Client: The target is a C-type lectin domain-containing protein from Cellia, possibly just one domain of it, with this sequence: MVMNQVYVAFLHPLNFFESWQECNINGGYLASIESPAEQALVEKAMAKARNQTAVYYVGGTAIGRDGRWMWIGLNKEFAHRGYRNFYHDELNNISRGQNCLTVGNWDKPNRGKWDELECTTKVDGYICAFPVVADSAFVDARG

The starting design is an 85-residue minibinder: DDDDDDESDEEQAILSELARLLSELAALVASGDSSEAAVEELFDEFAELISDAHDTVSPSTRSQFFRYFGQLLALLRQYAERAAA

Co-folded model of the target and the binder:
């Protein structure tokens, strides 16, 4: 199996907390994006949805962490020099109250770029990751 | 031009297609000789239907989407276990 986990973009307007709960209830988690390969899979999921201007929550959050981002589904801080794909150039310069991460079907060249948003704002949808291989770290199981 | 519920007919068509895809995937998994590409293709078709329709369907149909999706995940996991053995 080349699939370690699968990604689905759901067009259902919810805030971050509701989106997080929906992913968990359905056996997954809000998607983490730690590599260009994972970004590509998230973009593939977004391309399947009929709304090609939609904005989606993913699992990045800095709530209660004073600007220190984590992937809530992995319970793991963003790696210090890890993969980033922000719409803007200023990483880690979090505005007060914008503690949740979105990805959007923006105009090129910005398709799939990340942006911060207040966590209580409803956006167009959310992206869940669902593990296919039993793995605590969701590591690629291709042998 | 006074059709009953065009949205209901559309929802039933989507549910029928999801059920068909599940049946095909179950057959591939049961065969024990299915290709990874065939499994991925069926997943992609299923995910496309869900992603495209999720916000336009009734709450009861949305619940059915998730029940079918749970079956899909179970089949993918069965496939992955056999590939690892």

How does it sit on the target?

Consultant: Binder helices 2 and 3 lie across the target's strands. The binder's Phe43, Ile50, Phe66, Phe69 and Leu73 cover a hydrophobic patch formed by target Val6, Val8, Phe10 and Phe130. Around it, binder Asp44 forms salt bridges with target Lys44 and Lys48, while binder Ser51, Asp52 and Arg77 hydrogen-bond to the target's backbone. All structures and binding effects here are computed estimates, untested by experiment.

Client: Compare the D52N mutant with the starting design: which should bind more tightly?

Consultant: The mutant, by prediction, so it becomes the parent sequence. Asp52, on binder helix 2, rests against target Arg50 and hydrogen-bonds with it. Asn52 keeps that arrangement and also bonds to the backbone of target Lys48. An amide can donate hydrogen bonds where a carboxylate only accepts them, which probably suits this loop's backbone.

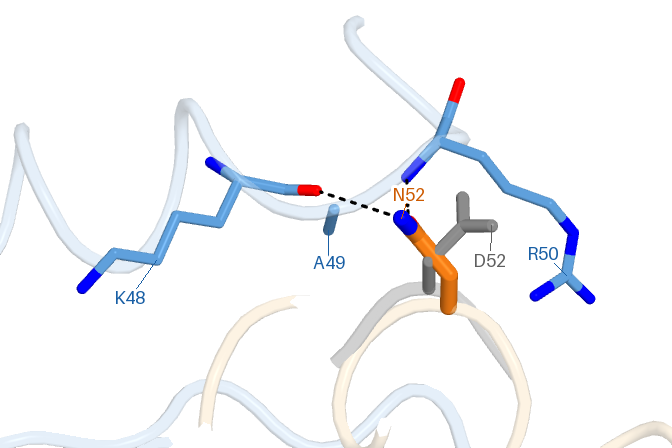
D52N beside target Lys48, Ala49 and Arg50, with the old side chain gray, the new one orange and target residues blue. In every panel, a dashed line is a polar contact in that particular model; the text follows the consensus of the predictions, so the two can differ.

Client: What do R62Q and L73Q together do to the strength of the complex?

Consultant: They are predicted to weaken it, so the parent sequence stays. Both lie on binder helix 3. Arg62 only grazes target His12, and Gln62 has no consistent partner. Gln73 still meets target Phe130, as Leu73 does. A polar amide may suit that hydrophobic spot less well, but the two effects cannot be separated.

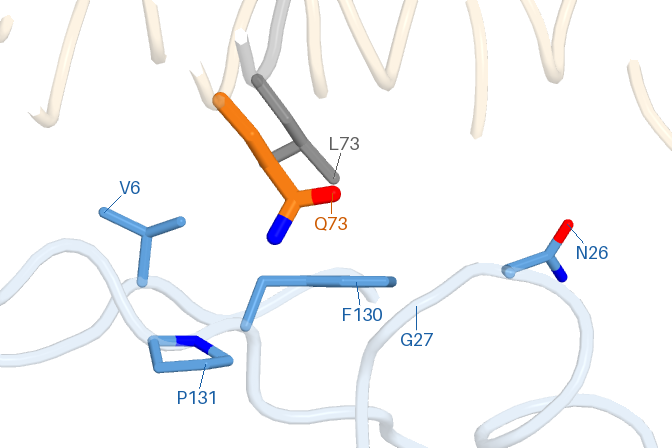
L73Q near target Val6, Asn26, Gly27, Phe130 and Pro131.

Client: Is R77E likely to make the binder stickier?

Consultant: No, likely less sticky, and it is dropped. Arg77 on helix 3 hydrogen-bonds to the backbone of target Pro131 and leans on Val132. Glutamate cannot donate that bond and instead touches target Val133 and Ala134. Binder Leu76 also loses hold of Val132, so the arginine may help seat this end of the helix.

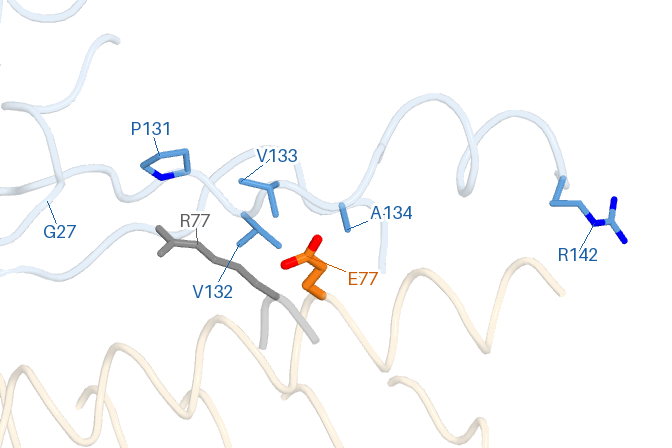
R77E near target Pro131, Val132, Val133 and Ala134.

Client: Is the mutant with E36M and D44I predicted to improve on the parent sequence?

Consultant: No, it is a large predicted step backward and is discarded. On helix 2, Glu36 touches target Met1 and bonds to the backbone of Val2, while Asp44 pairs with target Lys44 and Lys48. The mutant cannot be placed reliably on the target, so its contacts are unknown. Removing these polar anchors is a plausible cause, though either replacement could be responsible.

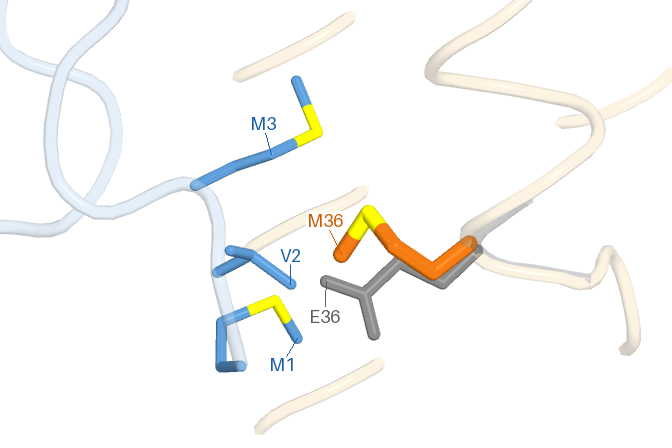
E36M, laid onto the earlier design's pose, beside target Met1, Val2 and Met3.

Client: Which should bind more tightly, E40M or the parent sequence?

Consultant: Neither; they look equivalent in the predictions, and Glu40 stays. This helix 2 residue touches target Met3. Methionine reaches target Val6 too, but binder Asp44 loses its salt bridge to Lys48. The gain and loss may cancel.

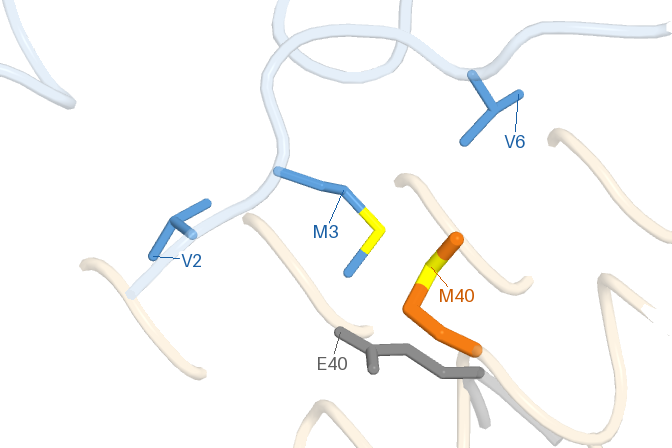
E40M near target Val2, Met3 and Val6.

Client: What does S51T do to the strength of the complex?

Consultant: It strengthens it greatly in the prediction, and this mutant becomes the parent sequence. Ser51 on helix 2 hydrogen-bonds to the backbone of target Ala9. Threonine preserves the bond and nestles against target Ala9 and Ala49. Its extra methyl group probably fills a small gap between the alanines while the hydroxyl stays engaged.

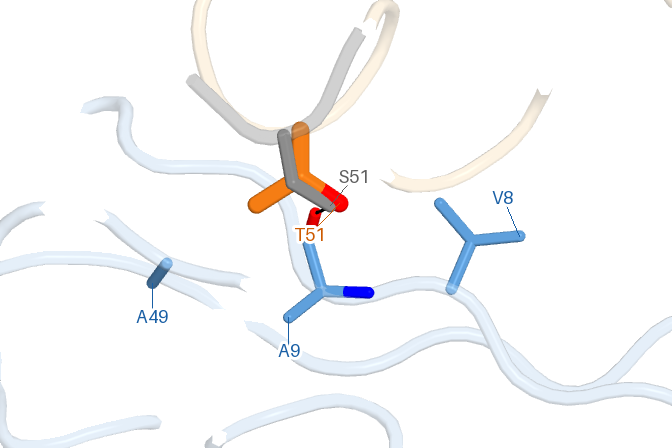
S51T beside target Val8, Ala9 and Ala49.

Client: Is L73H likely to make the binder stickier?

Consultant: No, binding is likely unchanged, so it is not kept. Histidine retains leucine's contact with target Phe130 and adds a bond to the backbone of Pro131. However, binder Arg77 loses its own bond there, and binder Phe66 loses contact with target Phe10. It looks like an exchange of interactions with no net benefit.

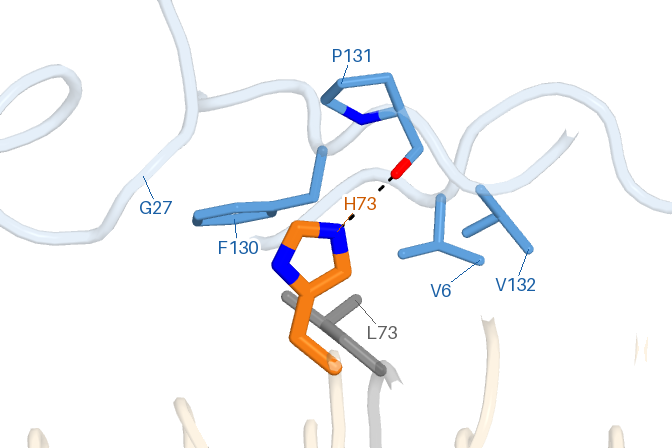
L73H near target Val6, Phe130, Pro131 and Val132.

Client: Is D55E predicted to be an improvement?

Consultant: No, roughly equal, and Asp55 stays. In the current parent sequence, this helix 2 residue rests against target His12. The longer glutamate merely brushes target Leu11, which suggests that the His12 contact contributes little.

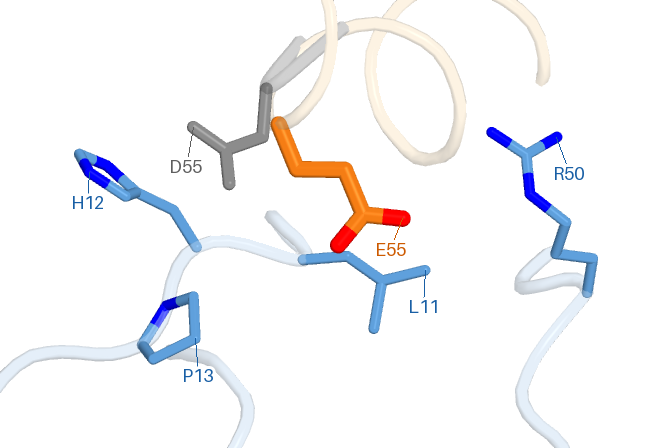
D55E near target Leu11, His12, Pro13 and Arg50.

Client: Compare L73M with the parent sequence: which should hold the target more tightly?

Consultant: The mutant is predicted to, and it is carried forward. Leu73 touches target Phe130, whereas methionine also reaches Val6 and Val132. Its flexible, nonpolar chain probably fits this hydrophobic patch more fully. Elsewhere, binder Glu36 gains a bond to the backbone of target Val2, and binder Tyr79 gains contact with target Met1.

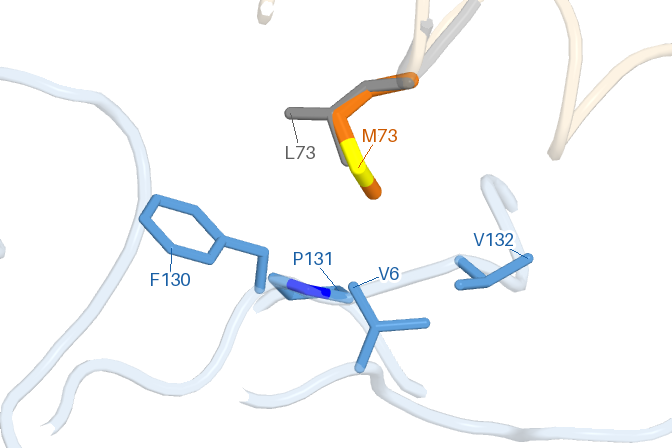
L73M among target Val6, Phe130, Pro131 and Val132.

Client: What do R62F and R77K together do to the complex?

Consultant: They weaken it, by prediction, and are set aside. Phe62 finds no lasting contact in place of arginine's light touch on target His12. Lys77 stays against target Val132 but lacks the Pro131 backbone bond, and binder His54 loses contact with target Phe10. As with R77E, the missing bond may matter, and positive charge alone may not replace it. The change at 62 could also contribute.

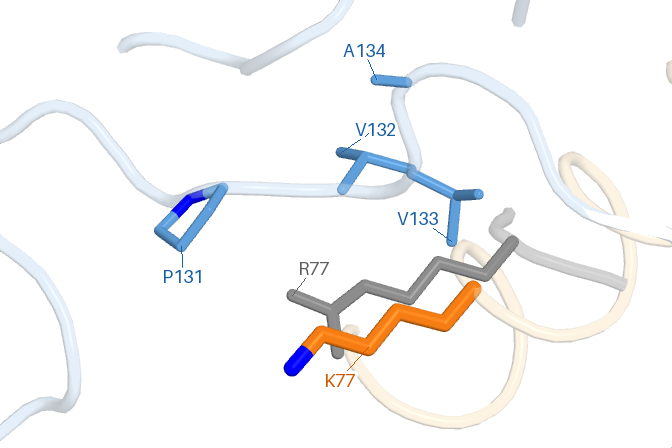
R77K near target Pro131, Val132, Val133 and Ala134.

Client: Are H54Y and F66M together likely to make the binder stickier?

Consultant: Yes, likely stickier, and both enter the parent sequence. His54 on helix 2 lies against target Phe10 and His12, hydrogen-bonding to His12 and Tyr126. Tyrosine keeps the packing but bonds instead to Glu22 and Asn26 on a target helix, presumably through its longer reach. On helix 3, Met66 touches target Phe10 and Asn26, as Phe66 does, while binder Tyr79 loses its Met1 contact. The new hydrogen bonds could explain the gain, but neither replacement can be credited alone.

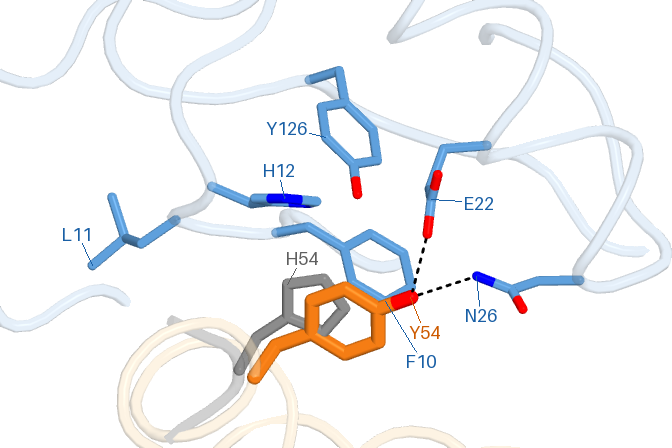
H54Y near target Phe10, His12, Glu22, Asn26 and Tyr126.

Client: Is D55N a predicted improvement on the parent sequence?

Consultant: No, roughly equal, so it is not adopted. Asparagine rests against target His12 just as aspartate does. The negative charge appears dispensable here.

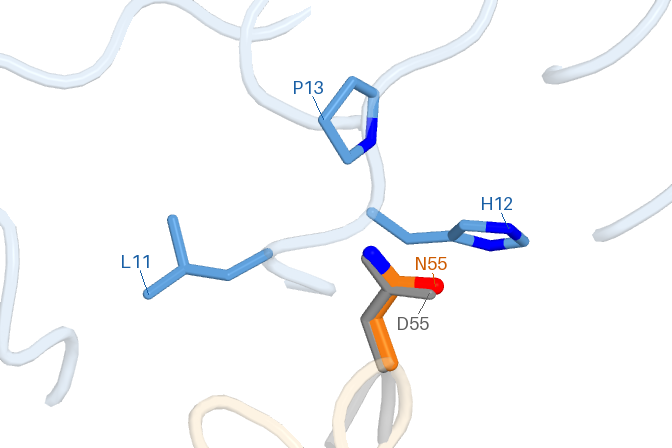
D55N beside target Leu11, His12 and Pro13.

Client: Which should bind more tightly, L76I or the parent sequence?

Consultant: Neither; the predictions look equivalent, and Leu76 stays. Both side chains reach from helix 3 to target Val132. They are hydrophobic and equal in size, and this spot seems indifferent to their branching.

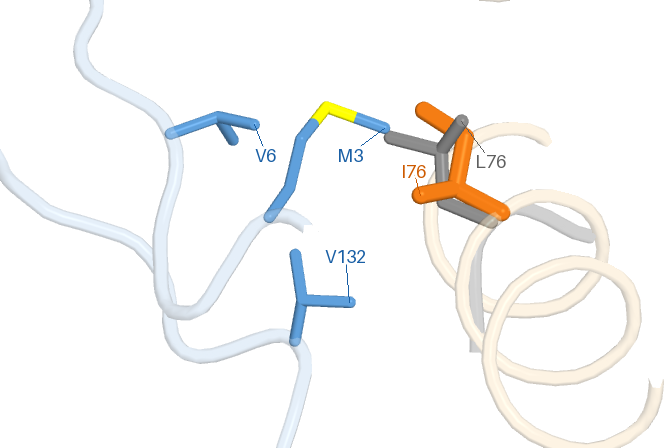
L76I near target Met3, Val6 and Val132.

Client: What does D55H do to the strength of the complex?

Consultant: Nothing notable is predicted, so Asp55 remains. Histidine keeps the contact with target His12, and also touches and hydrogen-bonds to target Tyr126. Meanwhile, binder Thr51 loses its main-chain bond with target Leu11, and binder Tyr54 loses its His12 contact and Glu22 bond. The new interactions seem to come at the neighbors' expense.

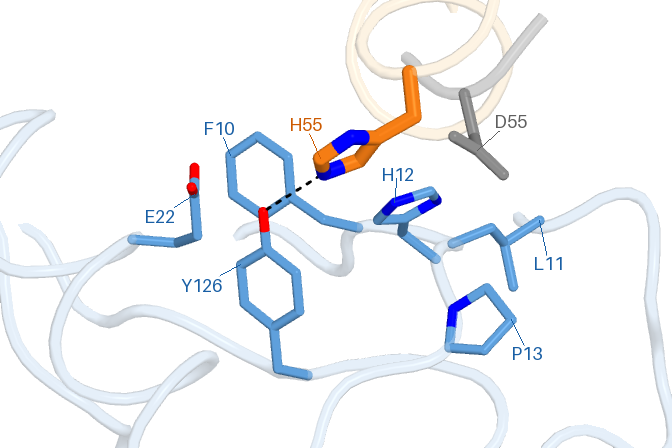
D55H near target Leu11, His12, Glu22 and Tyr126.

Client: Are I50A and Y54I together likely to make the binder stickier?

Consultant: No, likely less sticky, and both are dropped. Ile50 on helix 2 presses against target Phe10, whereas alanine only skims Val8 and Phe10. Ile54 still meets Phe10 but loses tyrosine's His12 contact and its bonds to target Glu22 and Asn26. Binder Ala47 gains contact with target Lys48, apparently without compensating. Thinner packing, lost hydrogen bonds or both could explain the decline.

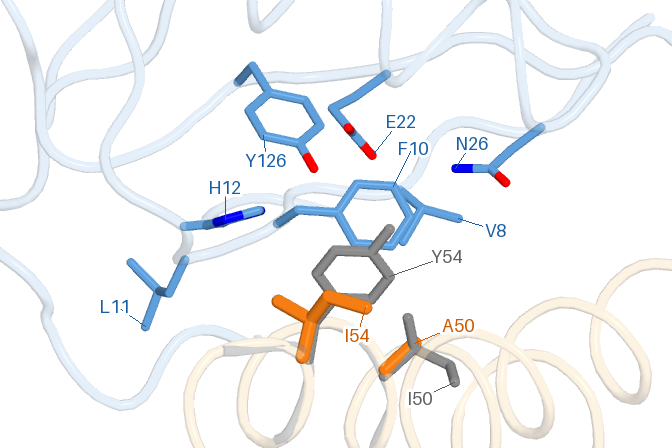
Y54I and I50A near target Val8, Phe10, His12, Glu22 and Asn26.

Client: Is E40F predicted to be an improvement?

Consultant: No, roughly equal, and it is not kept. Glu40 now just brushes target Met1. Phenylalanine settles against target Met3, while binder Glu36 loses its packing against Met1. As with E40M, added hydrophobic contact here seems to bring no net gain.

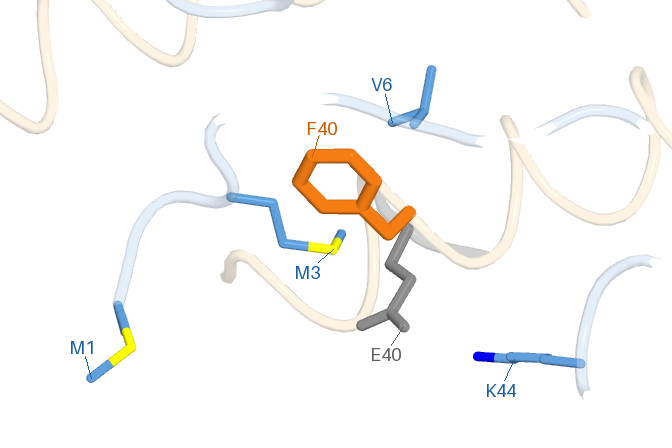
E40F near target Met1, Met3, Val6 and Lys44.

Client: Which design is best overall?

Consultant: The one carrying S51T, D52N, H54Y, F66M and L73M. Its interface is modeled with confidence, and it is predicted to bind far better than the starting design. Its sequence is: DDDDDDESDEEQAILSELARLLSELAALVASGDSSEAAVEELFDEFAELITNAYDTVSPSTRSQFMRYFGQLMALLRQYAERAAA

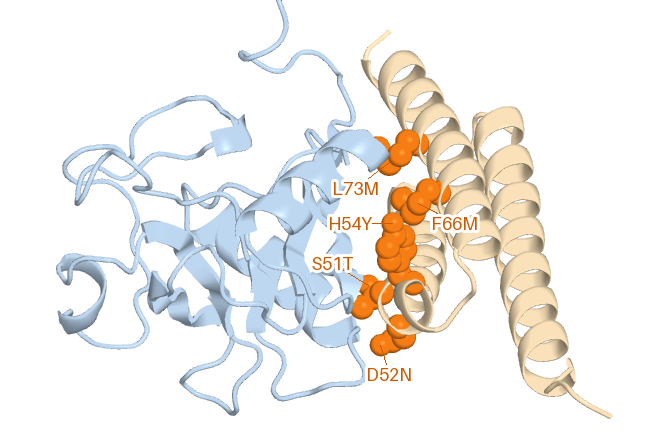
The whole final complex, with the target pale blue, the binder pale orange and side chains that differ from the start as orange spheres.

Client: What does this target want from a binder?

Consultant: The predictions favor a hydrophobic center edged with well-placed hydrogen bonds. Binder Phe43, Ile50, Met66, Phe69 and Met73 cover target Val6, Val8, Phe10 and Phe130, with flexible methionine the best residue tried at 73. The largest gain comes from threonine at 51, which offers a hydroxyl to the target's Ala9 backbone and a methyl for packing. Position 52 prefers a neutral amide beside the target's Lys48 and Arg50 backbone. Tyrosine at 54, reaching target Glu22 and Asn26, is favored in combination with Met66.

They also favor keeping binder Arg77 by target Pro131 and avoiding glutamate there. Other changes to avoid, known only from paired replacements, are making Glu36 and Asp44 hydrophobic, trimming Ile50 and Tyr54, and replacing Arg62 alongside Gln73 or Lys77. Binder positions 40, 55 and 76 tolerate the alternatives tried without benefit, and extra contacts seem to be worth little when they cost a neighbor its own.